# Tuning a nanobody against a YlxR domain protein

The target is a YlxR domain-containing protein from Micrococcales, possibly a single domain of it. The binding site combines an extended stretch near its N-terminus, a charged strand and a neighbouring surface of helix and loop.

Target sequence: MSGRLRARRTPTPVTVRTTGLRTCVGCRARDERSMLLRVVALPGNDSGSDPVGMAVLAPDERVRLPGRGAWLHPSLDCLDKAIQRRTFARALRLSTSVDATRVRAWITQQQV

Starting nanobody (VHH): EVQLVESGGGLVQPGGSLRLSCTASGMDLDSVSMGWYRQAPGNQRELAATIHVGGFKIYADSVKGRFTISRDKNTVYLQMNSLKPEDTAVYYCHLKEVIDEDIVTRYWGQGTQVTVSS

Predicted complex (target, then binder):
Amino acid sequence: MSGRLRARRTPTPVTVRTTGLRTCVGCRARDERSMLLRVVALPGNDSGSDPVGMAVLAPDERVRLPGRGAWLHPSLDCLDKAIQRRTFARALRLSTSVDATRVRAWITQQQV
Amino acid sequence: EVQLVESGGGLVQPGGSLRLSCTASGMDLDSVSMGWYRQAPGNQRELAATIHVGGFKIYADSVKGRFTISRDKNTVYLQMNSLKPEDTAVYYCHLKEVIDEDIVTRYWGQGTQVTVSS
Repeated sequence: MSGRLRARRTPTPVTVRTTGLRTCVGCRARDERSMLLRVVALPGNDSGSDPVGMAVLAPDERVRLPGRGAWLHPSLDCLDKAIQRRTFARALRLSTSVDATRVRAWITQQQV
Repeated sequence: EVQLVESGGGLVQPGGSLRLSCTASGMDLDSVSMGWYRQAPGNQRELAATIHVGGFKIYADSVKGRFTISRDKNTVYLQMNSLKPEDTAVYYCHLKEVIDEDIVTRYWGQGTQVTVSS
């Protein structure tokens, strides 16, 4: 229905080329670092027990921890995909299964 | 041609509610994030809420627990409850698209005024 017609303004897109994108290890989409959590494997064994060699993952929200990192959308869906597909071990060059308990706890706290 | 159609703004008393909507057309929406930025007088435009195509949501700290973002296909909604005078701003519909591994394109709506006044 044409009533009073004013020229509709189309959105003016803003396009930027950047080297700052990273790939989420869960869904494999690329995204800006501000939308992603860096996840690292902790050095050494902090437990008093001798675990079966699981790599303990930690969230690195300030991007300050040393070592190789993996990038993850901070959602439980992406975390579950990364665990199911074993992409943390591949991205972090680990030969063992991973303990994502700390990462899951951090994500759950952010989504409340 | 990409088009964003916004609606739902207006004047409301503190404690009231509004629901914003934004419908996008003219592009493939399967891989875009959609959401809302807001700009109060004298301030820079800031994120209010965004939703990734996979359902992942981000909220500004100032609106957590009061605003809820949702998406149905090419329409994004912002349910704003327990509104405060601090929420007074122009709210802009926002799309973000990532292309070719290194290109970010952002689309902006014309904005809709939300005024919370006692």

Numbering runs sequentially along each chain, without an antibody scheme. All structures and outcomes here are computed predictions, untested by experiment.

Initially, the nanobody's CDR3 loop pairs backbone to backbone with target V14, V16 and T18 and reaches the acidic D31 and E32. CDR2 rests on target M35, P74 and S75. Each mutant is built from and compared with the working design, the best so far. Mutated residues always belong to the nanobody, and their contact partners to the target.

## 1. F56→Y, T105→E

In CDR2, F56 lies against target P74 and S75; in CDR3, T105 hydrogen-bonds to target T15. Predicted binding is weaker, and the starting design stays. The mutant has no reliable placement on the target. Glutamate may be too long to replace threonine's short-range bond, though the two mutations cannot be separated here.

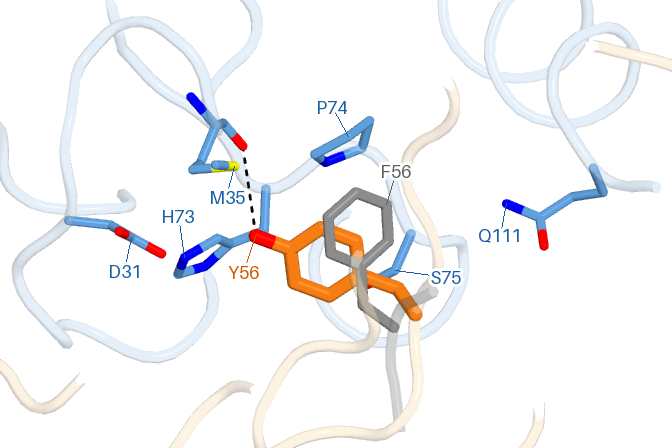
F56→Y near target H73, P74 and S75, with the old side chain gray, the new one orange and target residues blue. Here and below, any dashes link polar atoms that lie close in one sampled model; a bond that most other predictions lack is treated as absent in the text.

## 2. K96→N, I103→Q, Y107→W

K96 forms salt bridges with target D31 and E32, I103 leans on R17, and Y107 covers P13. The combination is predicted to impair binding severely. No dependable complex emerges. Neutral asparagine cannot form salt bridges, which plausibly contributes.

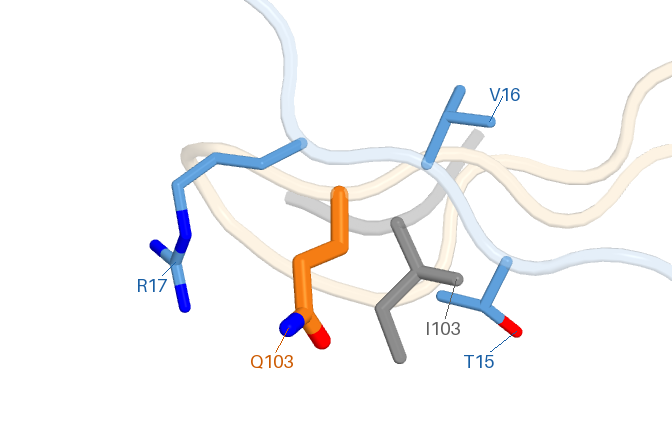
I103→Q beside target T15, V16 and R17.

## 3. H52→R, D100→G, R106→N

H52 grazes target D31 and H73, and D100 has no lasting partner. R106 pairs with the V14 backbone and forms a salt bridge with E32. Predicted binding is much weaker, with the nanobody's position unresolved. Glycine could loosen CDR3 and asparagine gives up a charge, but neither effect is isolated.

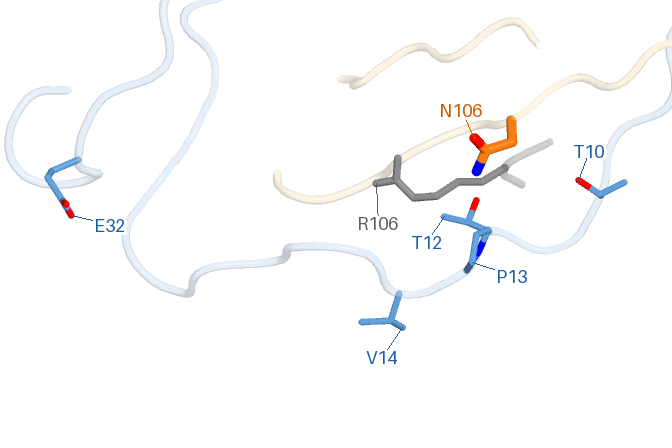
R106→N near target P13, V14 and E32.

## 4. H52→R, F56→Y

Both mutations fall in CDR2, where H52 brushes target D31 and H73 and F56 sits on P74 and S75. They are predicted to destabilize the complex greatly. The binding geometry is uncertain, and the contacts offer no explanation: arginine beside an aspartate looks chemically reasonable, and tyrosine adds only a hydroxyl.

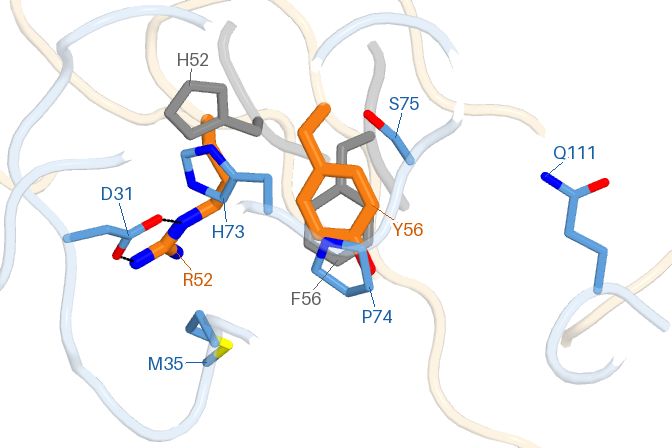
H52→R and F56→Y with target D31, M35, H73, P74 and S75.

## 5. K96→S, E101→N, T105→N

K96 pairs with target D31 and E32, E101 rests on R30 and makes a backbone hydrogen bond with it, and T105 bonds to T15. Predicted binding is far weaker, and no trustworthy arrangement is found. Serine is too short and neutral to stand in for lysine, one possible cost among several along CDR3.

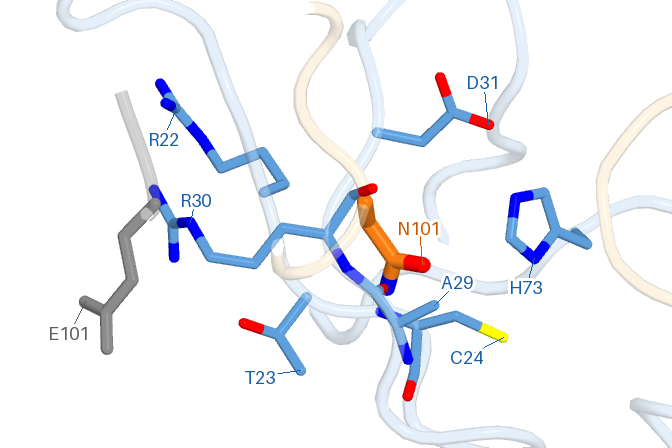
E101→N near target A29, R30 and D31, with the mutant overlaid on the working design's pose.

## 6. H52→R, V53→P, I103→T

H52 only skims target D31 and H73, V53 makes no consistent contact, and I103 lies against R17. This mutant is predicted to improve binding and becomes the working design.

R52 now forms a salt bridge with target D31 and presses on D31 and M35. P53 lightly touches C27, A29 to D31 and H73, while T103 skims T15 to R17 and L21. Nanobody W108 gains contact with target P11, although D102 loses its salt bridge to R17.

Arginine's reach and charge suit the acidic patch, yet the same mutation appears in mutants 3 and 4. Its value probably depends on context; proline may help shape CDR2 to position it.

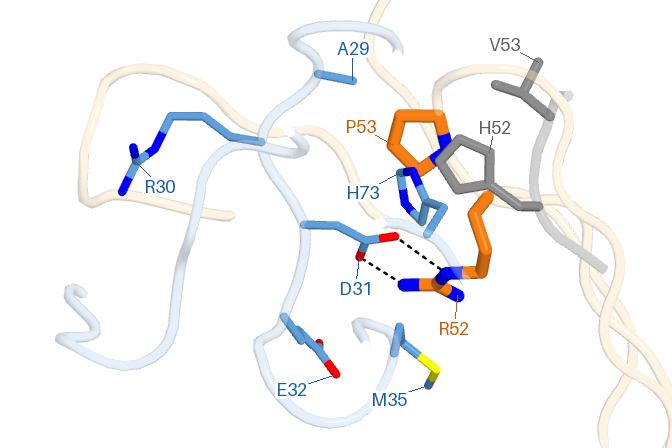
H52→R and V53→P with target A29, R30, D31, E32 and M35.

## 7. I58→M, D102→E, T105→Y

I58 contacts target M35, and T105 bonds to and rests on T15. D102 pairs with the T18 backbone and, in this working design, forms a salt bridge with R30. The mutations are predicted to destabilize the complex sharply, leaving no credible placement. Larger side chains at 102 and 105 may disturb the paired strands.

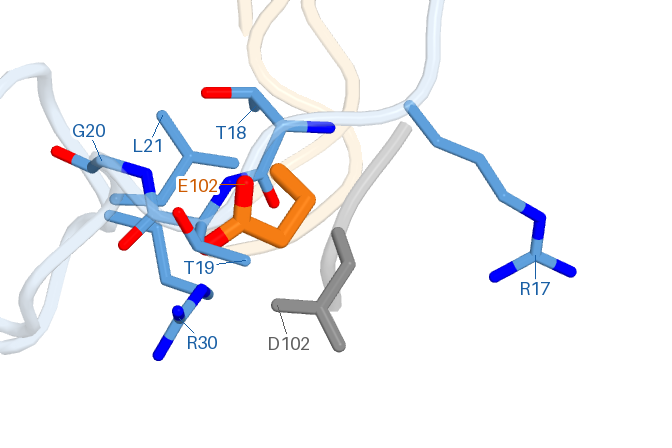
D102→E near target R17, T18 and R30, with the mutant superimposed on the working design's pose.

## 8. D100→P, D102→E, T105→N

D100 just reaches target L21, D102 holds T18 and R30, and T105 bonds to T15. Predicted binding is much weaker. The nanobody adopts a different pose: P100 grazes target C27 and A29, E102 pairs with the R30 backbone, and N105 has no stable partner. Proline's rigidity may reshape CDR3, though the other mutations could also undo the original pairing.

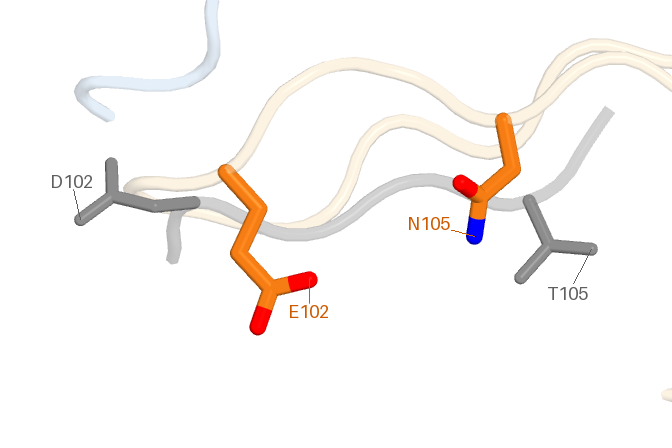
D102→E and T105→N, with the previous nanobody overlaid on the new pose and no target residue near enough to draw.

## 9. G54→S, F56→H, T103→A

G54 brushes target C27 and A29, F56 spans H73 to S75, and T103 lightly touches T15 to R17 and L21. Together these mutations are predicted to impair binding.

S54 has no lasting contact, H56 keeps only S75, and A103 sits against R17. Nanobody K64 gains a hydrogen bond to the backbone of target Q110, but R52 no longer packs against D31 or M35. The smaller, more polar histidine ring may cover this surface less well.

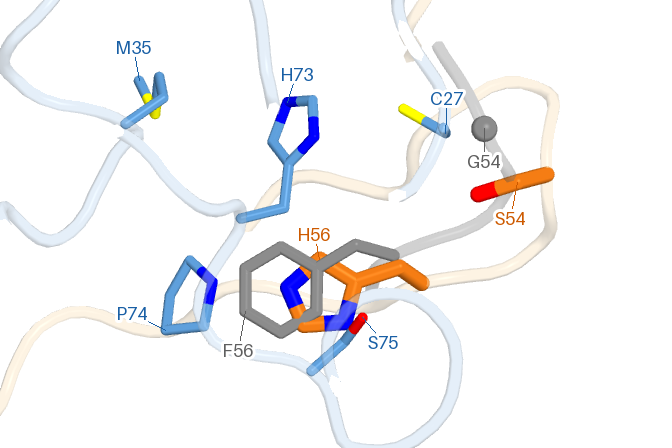
G54→S and F56→H with target C27, M35, H73, P74 and S75.

## 10. G54→P, K96→Y, V104→E

G54 skims target C27 and A29, and K96 pairs with D31 and E32. V104 bonds to the V16 backbone and nestles against L21. Predicted binding is far weaker.

The nanobody docks differently. E104 forms salt bridges with target R22 and R38 and also contacts G69 and W71; Y96 grazes R22 and R33, and P54 has no regular partner. A carboxylate probably suits valine's greasy site poorly, and new salt bridges in another pose need not compensate.

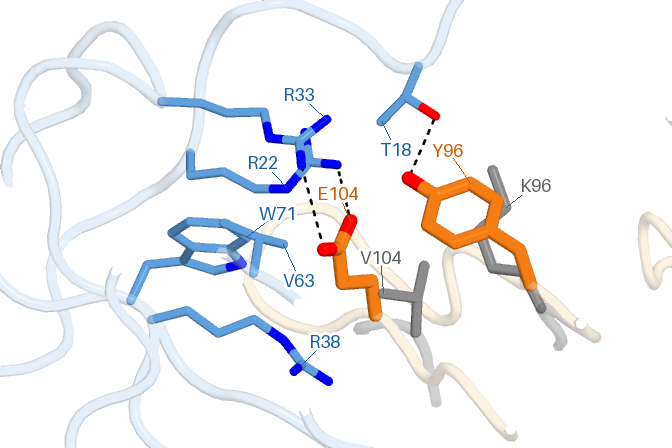
K96→Y and V104→E with target R22, R33, R38 and W71, the previous nanobody overlaid on the new pose.

## 11. K96→R, V104→P, T105→A

These positions hold the target's acidic pair, V16 and L21, and T15, respectively. The mutant is predicted to impair binding heavily, and its placement is unreliable. Proline lacks the backbone NH used in strand pairing, and alanine lacks threonine's hydroxyl, so either could be costly even though position 96 stays positive.

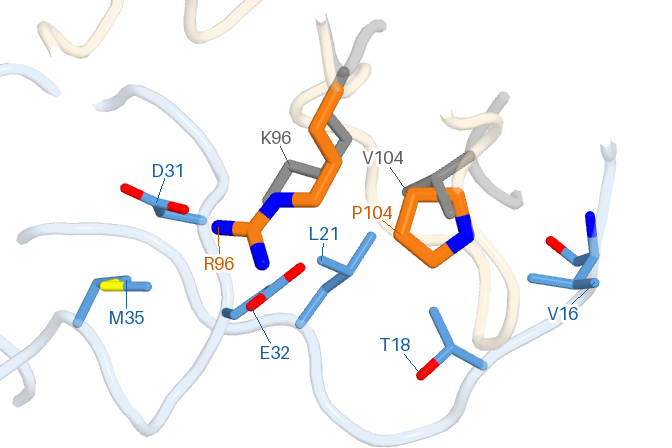
K96→R and V104→P near target V16, L21, D31 and E32, with the mutant overlaid on the working design's pose.

## 12. R52→H, V104→S, T105→I

R52 engages target D31 and M35, V104 meets V16 and L21, and T105 bonds to T15. Predicted binding is much weaker, with no convincing complex. Besides undoing the arginine, this mutant swaps the polar and nonpolar character of 104 and 105, probably mismatching both with their partners.

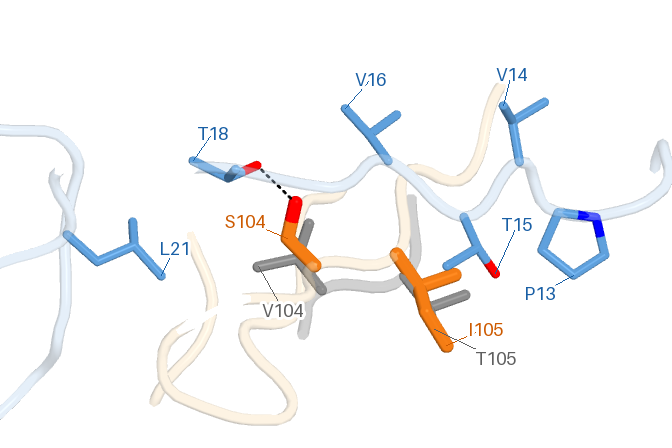
V104→S and T105→I beside target T15, V16 and L21.

## 13. R52→K, F56→W, V98→D

R52 contacts target D31 and M35, F56 covers H73 to S75, and V98 brushes L21 and R30. These mutations are predicted to destabilize the complex severely, and no pose is well supported. Lysine keeps the charge but lacks arginine's broad, flat end; tryptophan's bulk or an acid near L21 could also be responsible.

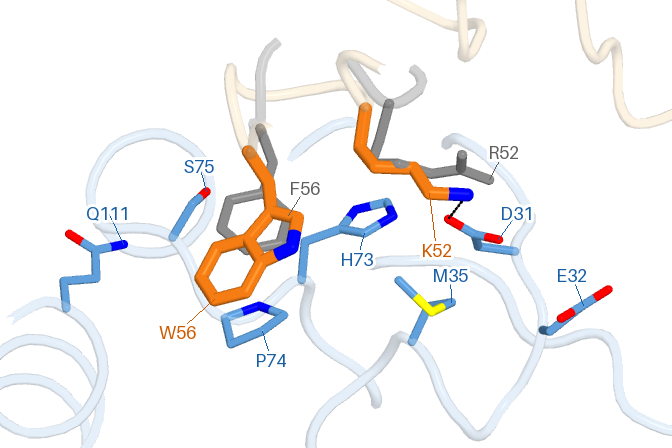
R52→K and F56→W with target D31, E32, M35, H73 and P74.

## 14. R52→F, F56→L, R106→K

R52 forms a salt bridge with target D31, F56 lies across H73 to S75, and R106 binds V14 and E32. Predicted binding is far weaker. The geometry is unresolved, but CDR2 loses both its charge at 52 and its ring at 56, which likely matters.

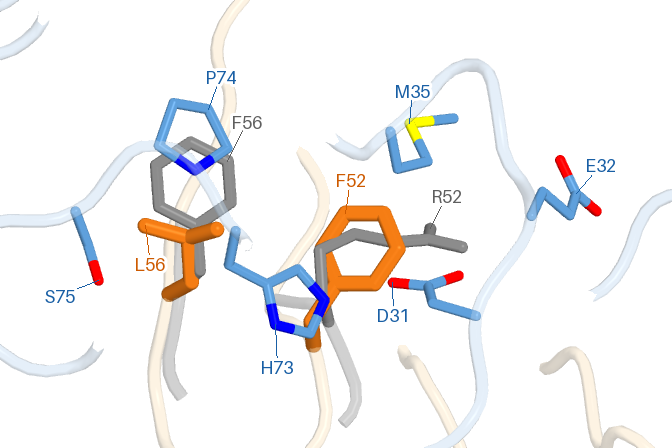
R52→F and F56→L near target D31, M35, H73 and P74, with the mutant superimposed on the working design's pose.

## 15. R52→W, G54→L

R52 holds target D31 and M35, while G54 passes close to C27 and A29. The pair is predicted to impair binding greatly and yields no reliable structure for the complex. Tryptophan cannot balance the acidic patch, and leucine may crowd a turn that glycine negotiates easily.

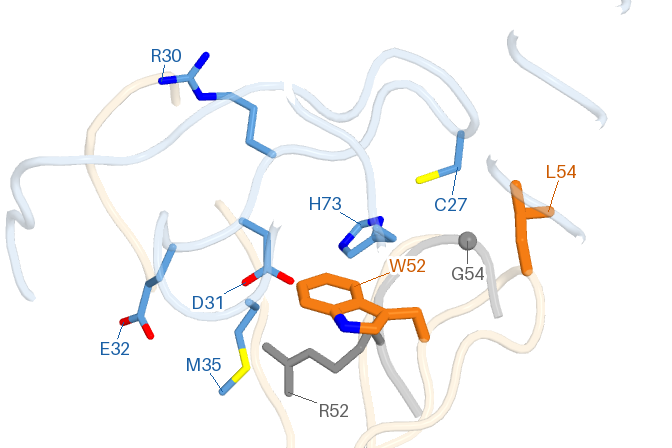
R52→W and G54→L with target C27, D31, E32 and M35.

## 16. I58→K, R106→N

I58 rests on target M35; R106 pairs with the V14 backbone and forms a salt bridge with E32. The mutations are predicted to stabilize the complex, and both are carried forward.

K58 keeps the M35 contact and adds a hydrogen bond to the backbone of target S34, suggesting that lysine's hydrocarbon stem and amino tip are both useful. Nanobody T50 also contacts M35, while R52 loses some packing on D31. N106 retains the V14 backbone bond without the salt bridge, so that charge pair appears dispensable here.

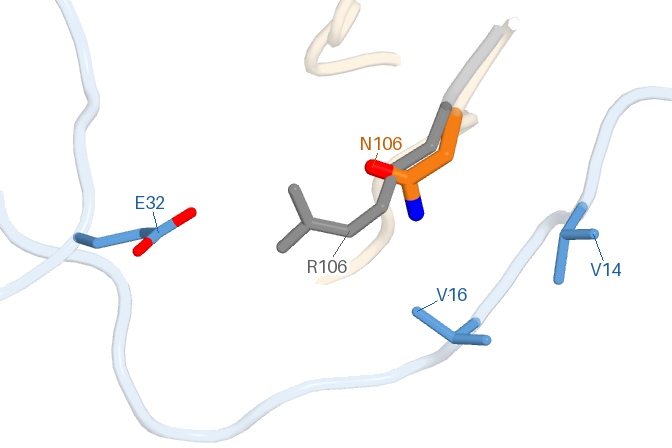
R106→N beside target V14, V16 and E32.

## 17. F56→Y, E97→D, T105→E

F56 covers target H73 to S75, E97 has no consistent partner, and T105 bonds to T15. Predicted binding is much weaker, with the nanobody's position uncertain. The changes at 56 and 105 repeat mutant 1, so their combination is suspect, though neither can be blamed individually.

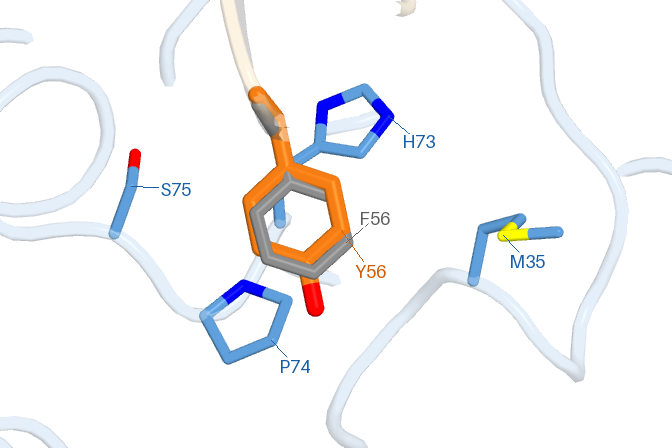
F56→Y near target H73, P74 and S75, with the mutant overlaid on the working design's pose.

## 18. S31→K, P53→N, F56→Y

Nanobody S31, in CDR1, makes no lasting contact. P53 now rests on target A29, and F56 on H73 to S75. This mutant is predicted to improve binding and takes over as the working design.

K31 also lacks a steady partner, N53 keeps A29, and Y56 covers H73 and P74 but not S75. These contacts do not explain the gain. They do show that tyrosine can fit at 56, despite mutants 1, 4 and 17, and that proline is not required at 53.

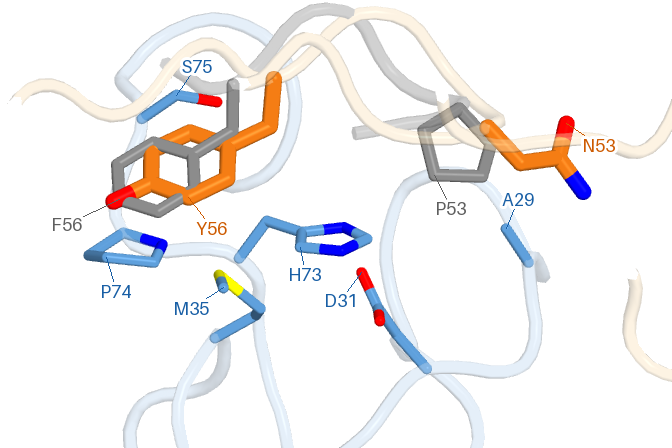
P53→N and F56→Y with target A29, H73, P74 and S75.

## 19. K96→R, E101→R, V104→W

K96 forms a salt bridge with target E32, E101 holds R30, and V104 meets V16 and L21. The mutant is predicted to destabilize the complex strongly and has no dependable pose. Arginine at 101 may repel target R30, and tryptophan may overfill the space beside L21.

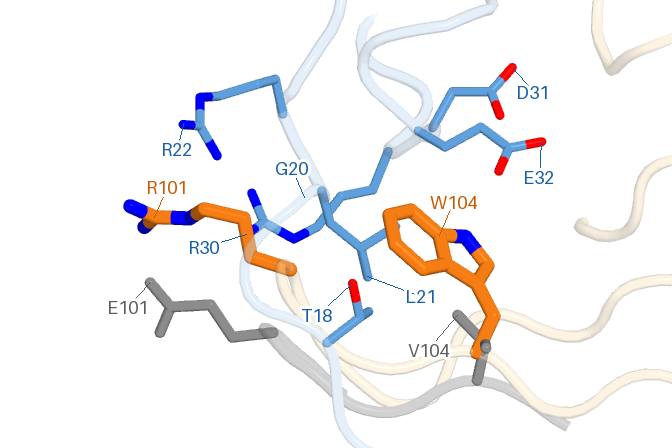
E101→R and V104→W near target L21, R22 and R30, with the mutant superimposed on the working design's pose.

## The resulting design

Mutant 18 is the best overall, with a confidently modelled interface and far stronger predicted binding than the start. It carries S31→K, H52→R, V53→N, F56→Y, I58→K, I103→T and R106→N.

Final sequence: EVQLVESGGGLVQPGGSLRLSCTASGMDLDKVSMGWYRQAPGNQRELAATIRNGGYKKYADSVKGRFTISRDKNTVYLQMNSLKPEDTAVYYCHLKEVIDEDTVTNYWGQGTQVTVSS

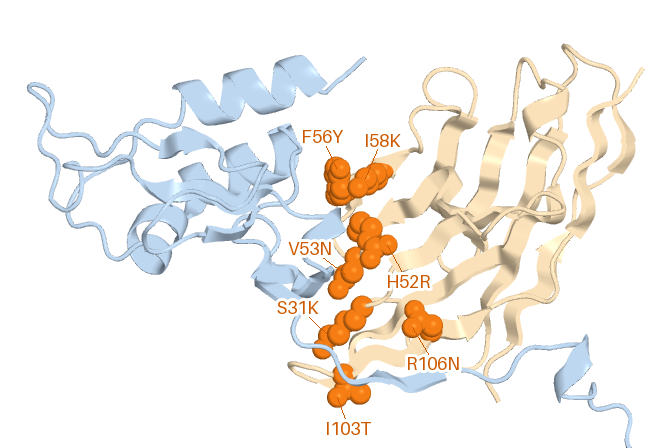
The whole final complex, with the target pale blue, the nanobody pale orange and side chains that differ from the start as orange spheres.

## What this target wants from a binder

Every mutant combines mutations, so preferences at single positions remain inferences. The predictions favor a CDR3 that extends the target's strand, with nanobody positions 102, 104 and 106 bonding to the backbones of target T18, V16 and V14. They favor aspartate at 102, a compact hydrophobic valine at 104 against L21, and threonine at 105 for T15, while 106 can be neutral. Beyond the strand, nanobody Y107, W108 and Q110 rest on target P13, P11 and R9.

Positive side chains suit the target's acidic patch: arginine at 52, which finally pairs with both D31 and E32, and lysine at 96 for E32. Nanobody V98 and E101 flank target R30. In CDR2, the predictions favor phenylalanine or tyrosine at 56 over H73 and P74, glycine at 54, and lysine at 58, which bonds to S34 and joins T50 and R52 around M35.

They argue against losing the positive charge at 52 or 96, crowding 54, placing a positive charge at 101, or putting proline, polar or bulky residues at 104. Replacing T105 also looks risky, since every mutant that does so has weaker predicted binding.